An aspartate sat midway along a helical stretch of the target, a KOW domain-containing protein, its negative charge set among methionine, valine and alanine side chains. A nanobody (VHH) was varied against this target, each candidate being built from the best design so far, called the baseline. All structures and binding outcomes here came from computational prediction, and none was measured in an experiment.

Target sequence: MTDKWWLNLRSGDKVYIVGDRRKNSGVATVLQNGKKYIHVVHEARALRVNKSSGRLEDYPKTLIYKSEKHHMVAVDARCQFAGMLQQLSDLHRDDSFIPTEEQLQALNLYLESLR

Starting nanobody: QVQLQESGGGLVQAGGSLRLSCAASGSKLSLYSSGWYRQAPGKEREFVAGINILGSTLYADSVKGRFTISRDNAKNTVYLQMNSLKPEDTAVYYCAVSKFFLLRLLRGDPSLWKYWGQGTQVTVSS

The predicted pose of the binder on its target:
């Protein structure tokens, strides 16, 4: 479930934008939290954040973050999860691995938590 | 619930070497990033070296080229090989582990290291 933290942004607040080949990563300042869009300025350019998604309107793959650290923590979480997926894949390929009922129950509870 | 126990400290002459070990119990080190910190008398604890789950490493500038962090998953132990020791390396050395992956994030925020050892003294005489 996505936390829509950006809905509470106010004029003057800071957000972090991850760059790509067309723009640099960096801090943007909120100008106005409107009805459909949050208007921000980044490197002297006005950008619009779609309030329904937390993404830039003109760069739809770009999420905004609370800070560079918030972005790094999110990337870190994705790396941790990828590592867990690899470990589960390795266990599946090991014919000698027989999970216990307790281990299966724990995994099932985790998967249910993601719904 | 990770317990960490350092060993291998001691007295060594400048230019010498020591290898510190950090044995873990209660969980597998392969699930964590591991790191070494040190604290000299009257100074704040400082980052020395870290190794993430995939084996990538990060070192403090003051030890780069002289110290090497490594991990042996079969022995559930992380090591710090310290070569070309200097008197300024004298400190209590602590190992620590964290669930976080990015070493630059971990170096930048020491509170993200969840479990710590008790420390081992390293003394380098001139």
């Amino acid at each position: 479930m996505t936390d829509k933290w950006w809905l509470n942004l106010r004029s003057g607040d800071k957000v972090y934008i991850v760059g790509d080949r067309r723009k640099n990563s960096g801090v943007a300042t909120v100008l106005q939290n409107g009805k459909k869009y949050i208007h921000v300025v980044h490197e002297a350019r006005a950008l619009r954040v779609n309030k329904s998604s937390g993404r830039l309107e003109d760069y739809p793959k770009t999420l905004i973050y609370k800070s560079e650290k918030h972005h790094m923590v999110a990337v870190d979480a994705r790396c941790q999860f990828a590592g867990m997926l690899q470990q589960l894949s390795d266990l599946h390929r090991d014919d000698s691995f027989i999970p216990t009922e307790e281990q299966l129950q724990a995994l099932n509870l985790y998967l249910e938590s993601l719904r | 619930q990770v317990q960490l126990q350092e060993s291998g400290g001691g007295l060594v002459q400048a230019g010498g070497s020591l290898r510190l070990s950090c044995a873990a119990s209660g969980s597998k080190l392969s699930l964590y990033s591991s790191g070494w910190y040190r604290q000299a008398p009257g100074k704040e604890r400082e980052f020395v070296a870290g190794i993430n789950i995939l084996g990538s490493t990060l070192y403090a500038d003051s030890v780069k080229g002289r110290f090497t962090i490594s991990r042996d998953n079969a022995k559930n132990t992380v090591y710090l090989q310290m070569n070309s020791l200097k008197p300024e390396d004298t400190a209590v050395y602590y190992c620590a582990v964290s669930k976080f992956f990015l070493l630059r994030l971990l170096r930048g925020d020491p509170s993200l290291w969840k479990y710590w050892g008790q420390g081992t003294q390293v003394t380098v005489s001139s």

Residues were numbered sequentially along each chain, not by an antibody scheme. The starting nanobody could not be placed on the target with any confidence.

## Candidate 1: F101I

F101I, in the binder's CDR3 loop, was predicted to be advantageous. The nanobody now took up a defined position, with the backbone of I101 hydrogen-bonded to target D76 and the residue resting against target C79 and Q80. Phenylalanine has the same backbone groups, so the gain probably came from shape: a compact, branched side chain may have let the loop approach the helix more easily than a ring did. This candidate became the baseline.

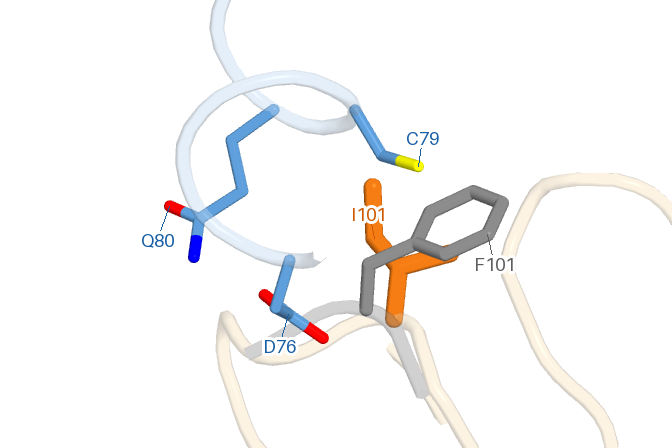
F101I is shown with the old side chain in gray, the new one in orange, and target D76, C79 and Q80 in blue. Throughout, dashed lines are the polar contacts of just the one model drawn; a bond that most other predictions lack is treated as absent in the text.

## Candidate 2: L29I, F100L and G108R

With L29I in CDR1 and F100L and G108R in CDR3, computed binding went down. In the baseline, binder F100 lay against target D76, while binder L29 and G108 had no lasting contact with the target. The candidate had no reliable placement, and the loss could not be assigned to any one substitution. None was kept.

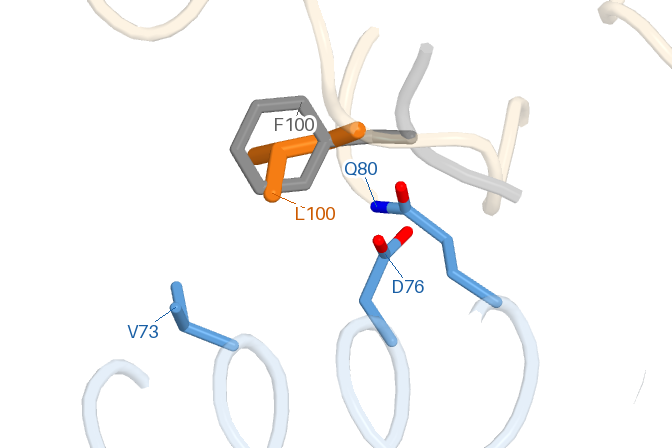
F100L is shown beside target V73, D76 and Q80.

## Candidate 3: I101K

Predicted affinity fell with I101K. The lysine kept the backbone hydrogen bond to target D76 and still touched target Q80, but it lost isoleucine's contact with target C79. A new contact between binder R104 and target M72 did not make up the difference. A flexible, charged side chain probably suited this spot less well than a compact nonpolar one, and I101 stayed.

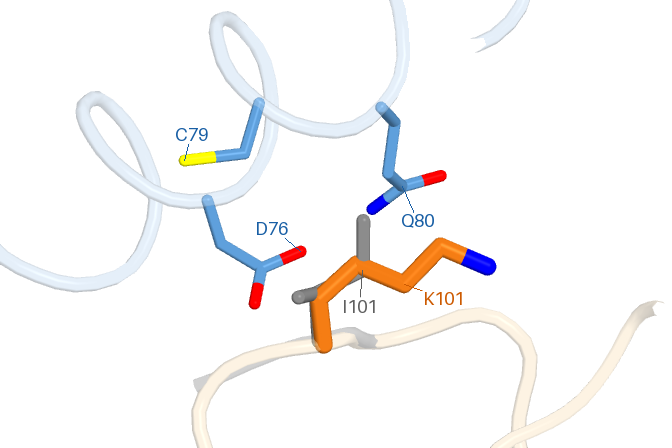
I101K is shown with target D76, C79 and Q80.

## Candidate 4: F100Y and I101N

The pair F100Y and I101N was predicted to be severely damaging. The original residues had together covered target D76, C79 and Q80, and after the change no dependable complex emerged. Both substitutions added polarity, through a hydroxyl on the ring and an amide in place of a hydrocarbon. Burying such groups without partners may have been costly, although their effects were not separated. The baseline was unchanged.

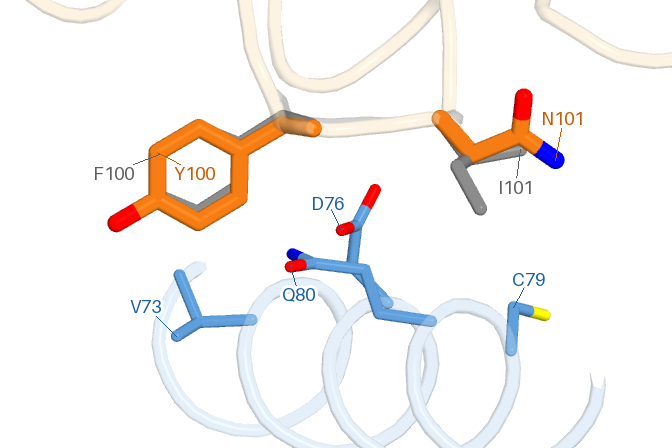
F100Y and I101N are laid onto the baseline's pose, with target V73, D76, C79 and Q80.

## Candidate 5: G108R

On its own, G108R sent computed binding sharply down. Binder G108 had made no consistent contact with the target, yet with arginine there the nanobody lost its defined position. The contacts did not explain this. Glycine allows backbone angles that other residues resist, so an effect on the shape of this version of CDR3 was one possibility. The baseline kept its glycine.

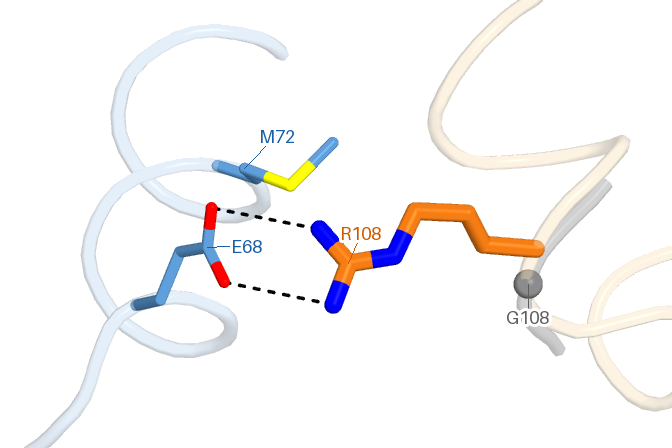
G108R is shown near target E68 and M72.

## Candidate 6: F100L

Predicted affinity also fell steeply with F100L alone. The phenylalanine had leaned on target D76, whereas the leucine candidate could not be reliably positioned. Leucine is nonpolar too, but smaller and without a flat face, and this baseline may have depended on the extra surface of the ring. The substitution was set aside.

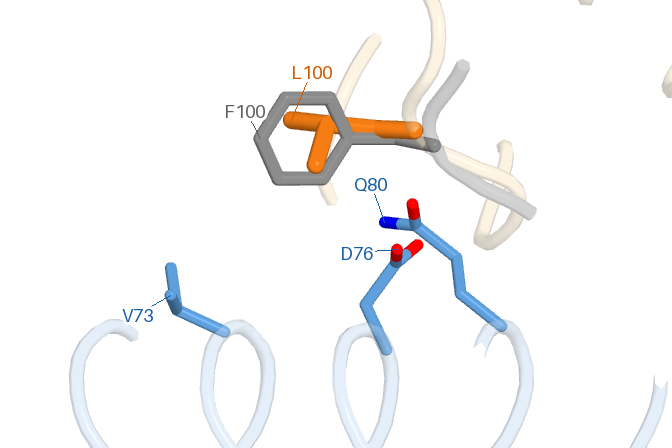
F100L is shown with target V73, D76 and Q80.

## Candidate 7: K99W

K99W, near the start of CDR3, was predicted to be damaging. The lysine had only grazed target Q80, and the tryptophan formed a backbone hydrogen bond to it. Elsewhere, binder F100 gained a contact with target V73, while binder L105 lost one with target K69. The loop seemed to have shifted, gaining at one end of the site and giving way at the other, though the contacts did not show why the balance was unfavorable. The baseline stood.

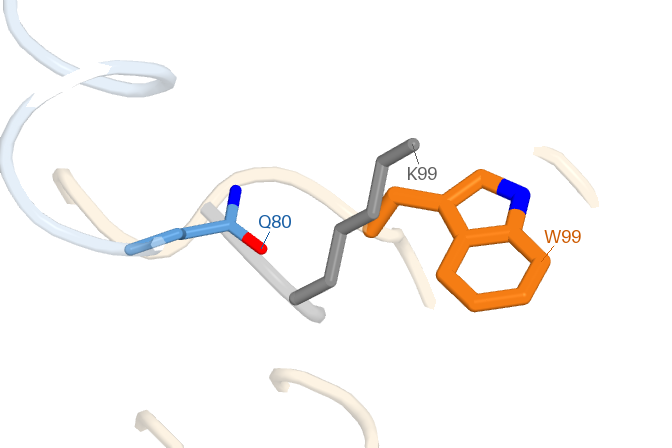
K99W is shown next to target Q80.

## Candidate 8: S34V and K99W

When S34V in CDR1 accompanied K99W, computed binding went down against the baseline. Binder S34 had no regular partner on the target, and binder K99 had only its glancing contact with target Q80. Unlike K99W alone, the pair gave no trustworthy placement, which suggested an indirect effect of the valine, perhaps on how the loops were supported. Neither substitution was adopted.

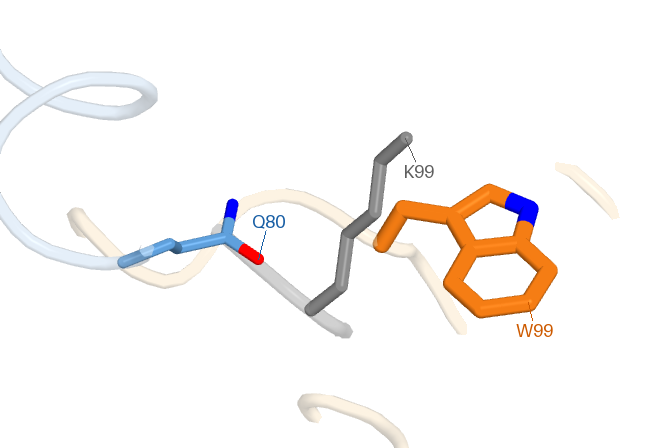
K99W, one substitution of the pair, is shown with target Q80.

## Candidate 9: L105N

L105N, in CDR3, was predicted to be highly damaging. The leucine had nestled among target K69, M72, V73 and D76, across successive turns of the helix, and with asparagine the complex was no longer well defined. Asparagine is close to leucine in size but polar, so the likely cause was the loss of hydrophobic contact with the target's methionine and valine. L105 was retained.

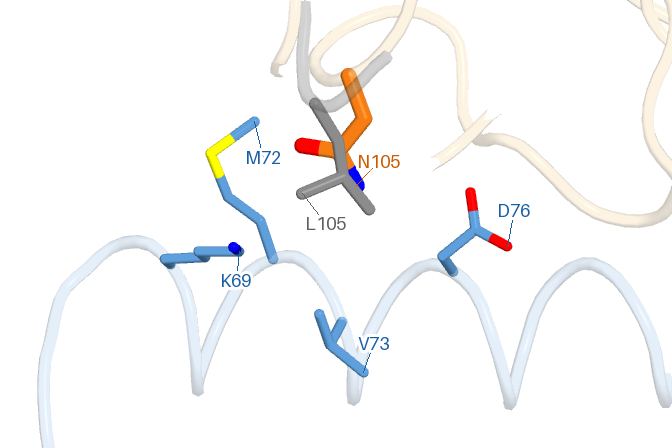
L105N is laid onto the baseline's pose, with target K69, M72, V73 and D76.

## Candidate 10: K99T, F100R and L105F

Predicted affinity fell a long way with K99T, F100R and L105F together. In the baseline, binder K99 brushed target Q80, F100 met target D76, and L105 occupied the patch around target M72 and V73. The candidate had no credible placement, so there was no evidence that the arginine paired with target D76. Phenylalanine may also have been too bulky for the leucine's place, but no substitution was isolated. All were discarded.

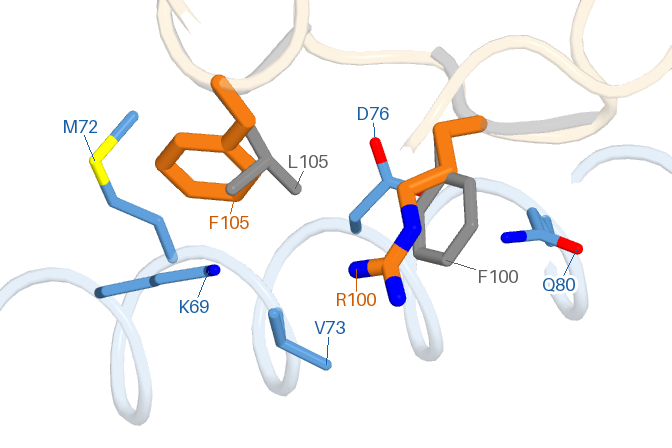
L105F and F100R are laid onto the baseline's pose, with target K69, M72, V73, D76 and Q80.

## Candidate 11: L102G

Computed binding went down heavily with L102G in CDR3. The leucine had lain against target M72, V75 and D76, with its backbone hydrogen-bonded to that aspartate. With glycine, the nanobody found no settled position. Glycine could in principle make the same bond, so the loss probably reflected the missing nonpolar side chain, a more flexible backbone, or both. The baseline kept L102.

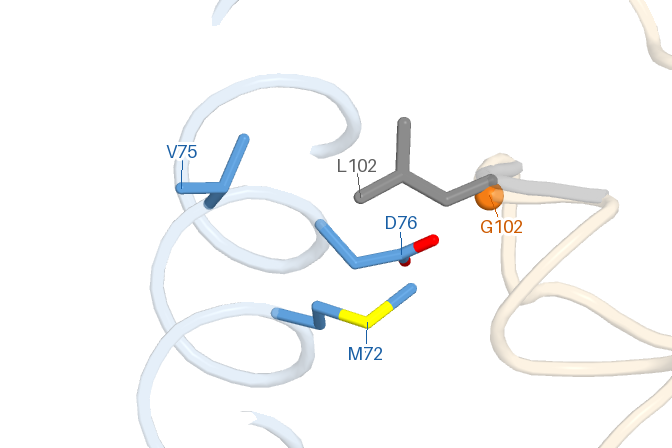
L102G is laid onto the baseline's pose, with target M72, V75 and D76.

## Candidate 12: I53Y, K99W and D109W

With I53Y in CDR2 and K99W and D109W in CDR3, predicted affinity rose. Binder I53 had made no stable contact, but the tyrosine lay against target Q80 and hydrogen-bonded to it. Binder W99 again replaced a faint touch on that glutamine with a backbone hydrogen bond. At the other end of the site, D109W traded a salt bridge with target K69 for close contact with target E68 and K69, whose side chains have hydrocarbon stretches on which a ring can rest.

Binder F100 also reached target V73, and binder L112 reached target K69. Meanwhile, binder I101 lost target C79, and binder L105 lost target K69. Since K99W alone had been predicted to be damaging, the gain presumably required I53Y, D109W or both, perhaps because the binder now held both ends of the site. All three substitutions entered the baseline.

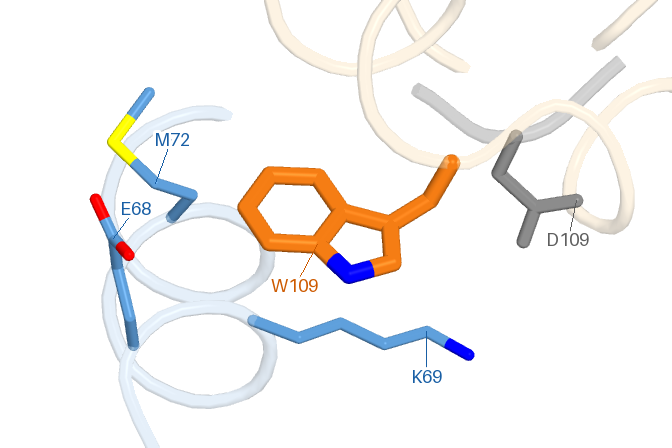
D109W is shown with target E68, K69 and M72.

## Candidate 13: F100R, L105H and W109E

Together, F100R, L105H and W109E were predicted to be strongly damaging. Binder F100 had contacted target V73 and D76, L105 had contacted those and target M72, and W109 had covered target E68 and K69. No convincing complex remained. Although arginine and glutamate were opposite in charge to target D76 and K69 respectively, the loss of so much nonpolar surface probably outweighed any attraction. The baseline was left as it was.

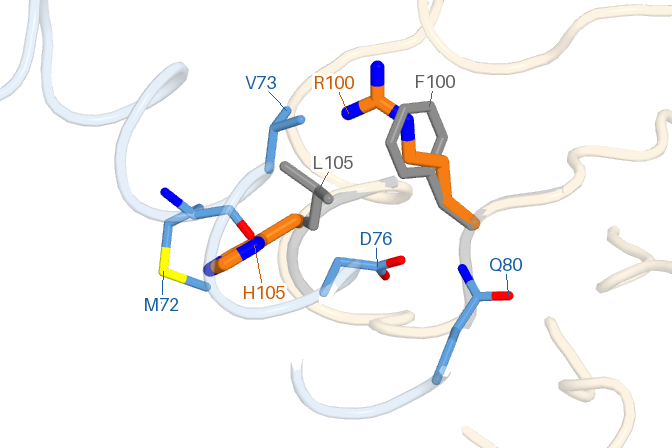
F100R and L105H are laid onto the baseline's pose, with target M72, V73, D76 and Q80.

## Candidate 14: L105Y

L105Y brought a large fall in predicted affinity. Leucine had fitted against target M72, V73 and D76, whereas tyrosine left the nanobody's position uncertain. Taken with asparagine, and with the combinations containing phenylalanine or histidine, this suggested that the patch suited an aliphatic side chain of moderate size better than a polar group or a ring. L105 again stayed.

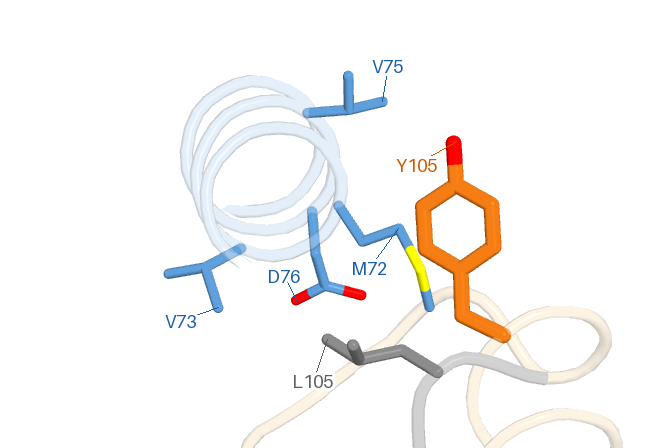
L105Y is shown with target M72, V73, V75 and D76.

## Candidate 15: F100L and G108R

Computed binding went up when F100L and G108R were made together on this baseline. The leucine preserved phenylalanine's contacts with target V73 and D76. The arginine formed a salt bridge with target E68, where glycine had offered no steady contact. Binder W99 settled against target V73 and A77, and binder S111 hydrogen-bonded to target K69, while binder L102 lost touch with target V75.

On the earlier baseline, each substitution had been predicted to be severely damaging alone, and the pair damaging alongside L29I. The aromatic residues added since then may have secured the loop enough for arginine to reach its partner, and the smaller leucine may have made room for binder W99. Their separate shares in the gain were unknown. Both were carried forward.

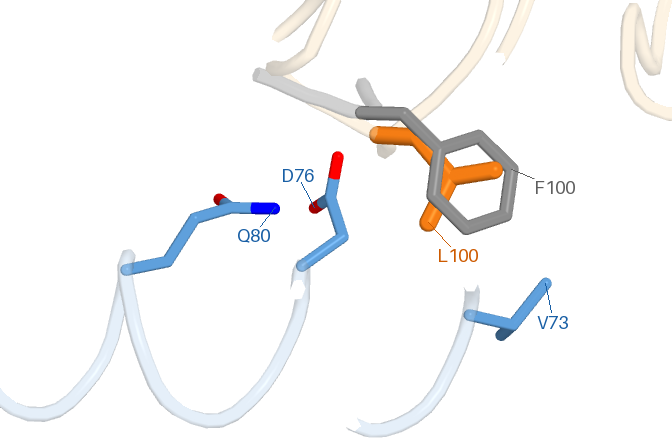
F100L is shown against target V73, D76 and Q80.

## The final design and the site

Candidate 15 was the best design overall, carrying I53Y, K99W, F100L, F101I, G108R and D109W. Its predicted binding was far better than that of the starting nanobody, although confidence in the modelled interface was only moderate.

Final nanobody: QVQLQESGGGLVQAGGSLRLSCAASGSKLSLYSSGWYRQAPGKEREFVAGINYLGSTLYADSVKGRFTISRDNAKNTVYLQMNSLKPEDTAVYYCAVSWLILLRLLRRWPSLWKYWGQGTQVTVSS

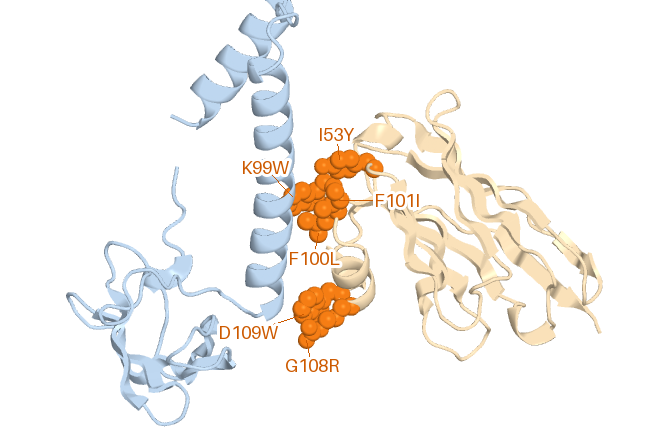
The whole final complex is shown with the target in pale blue, the binder in pale orange, and the side chains that differ from the start as orange spheres.

The predictions favored a largely nonpolar CDR3 lying along the target's helical surface from E68 to Q80. At the center, target D76 was met by backbone hydrogen bonds from binder I101 and L102, with binder L100 and L105 close around it. Branched aliphatic side chains were preferred at binder positions 101, 102 and 105, while position 100 took phenylalanine or leucine depending on the rest of the design.

At the ends of the site, the favored residues arrived in groups. Aromatic Y53 and W99 of the binder engaged target Q80. Around target E68 and K69, the binder supplied a broad ring with W109, a positive charge with R108, a hydrogen bond with S111 and nonpolar contact with L112.

The predictions disfavored candidates with polar or charged residues at binder positions 100, 101 or 105, glycine at 102, or a ring at 105. They also argued against judging a substitution apart from its setting: K99W, F100L and G108R each lowered computed binding when tried alone, yet all belonged to the best design.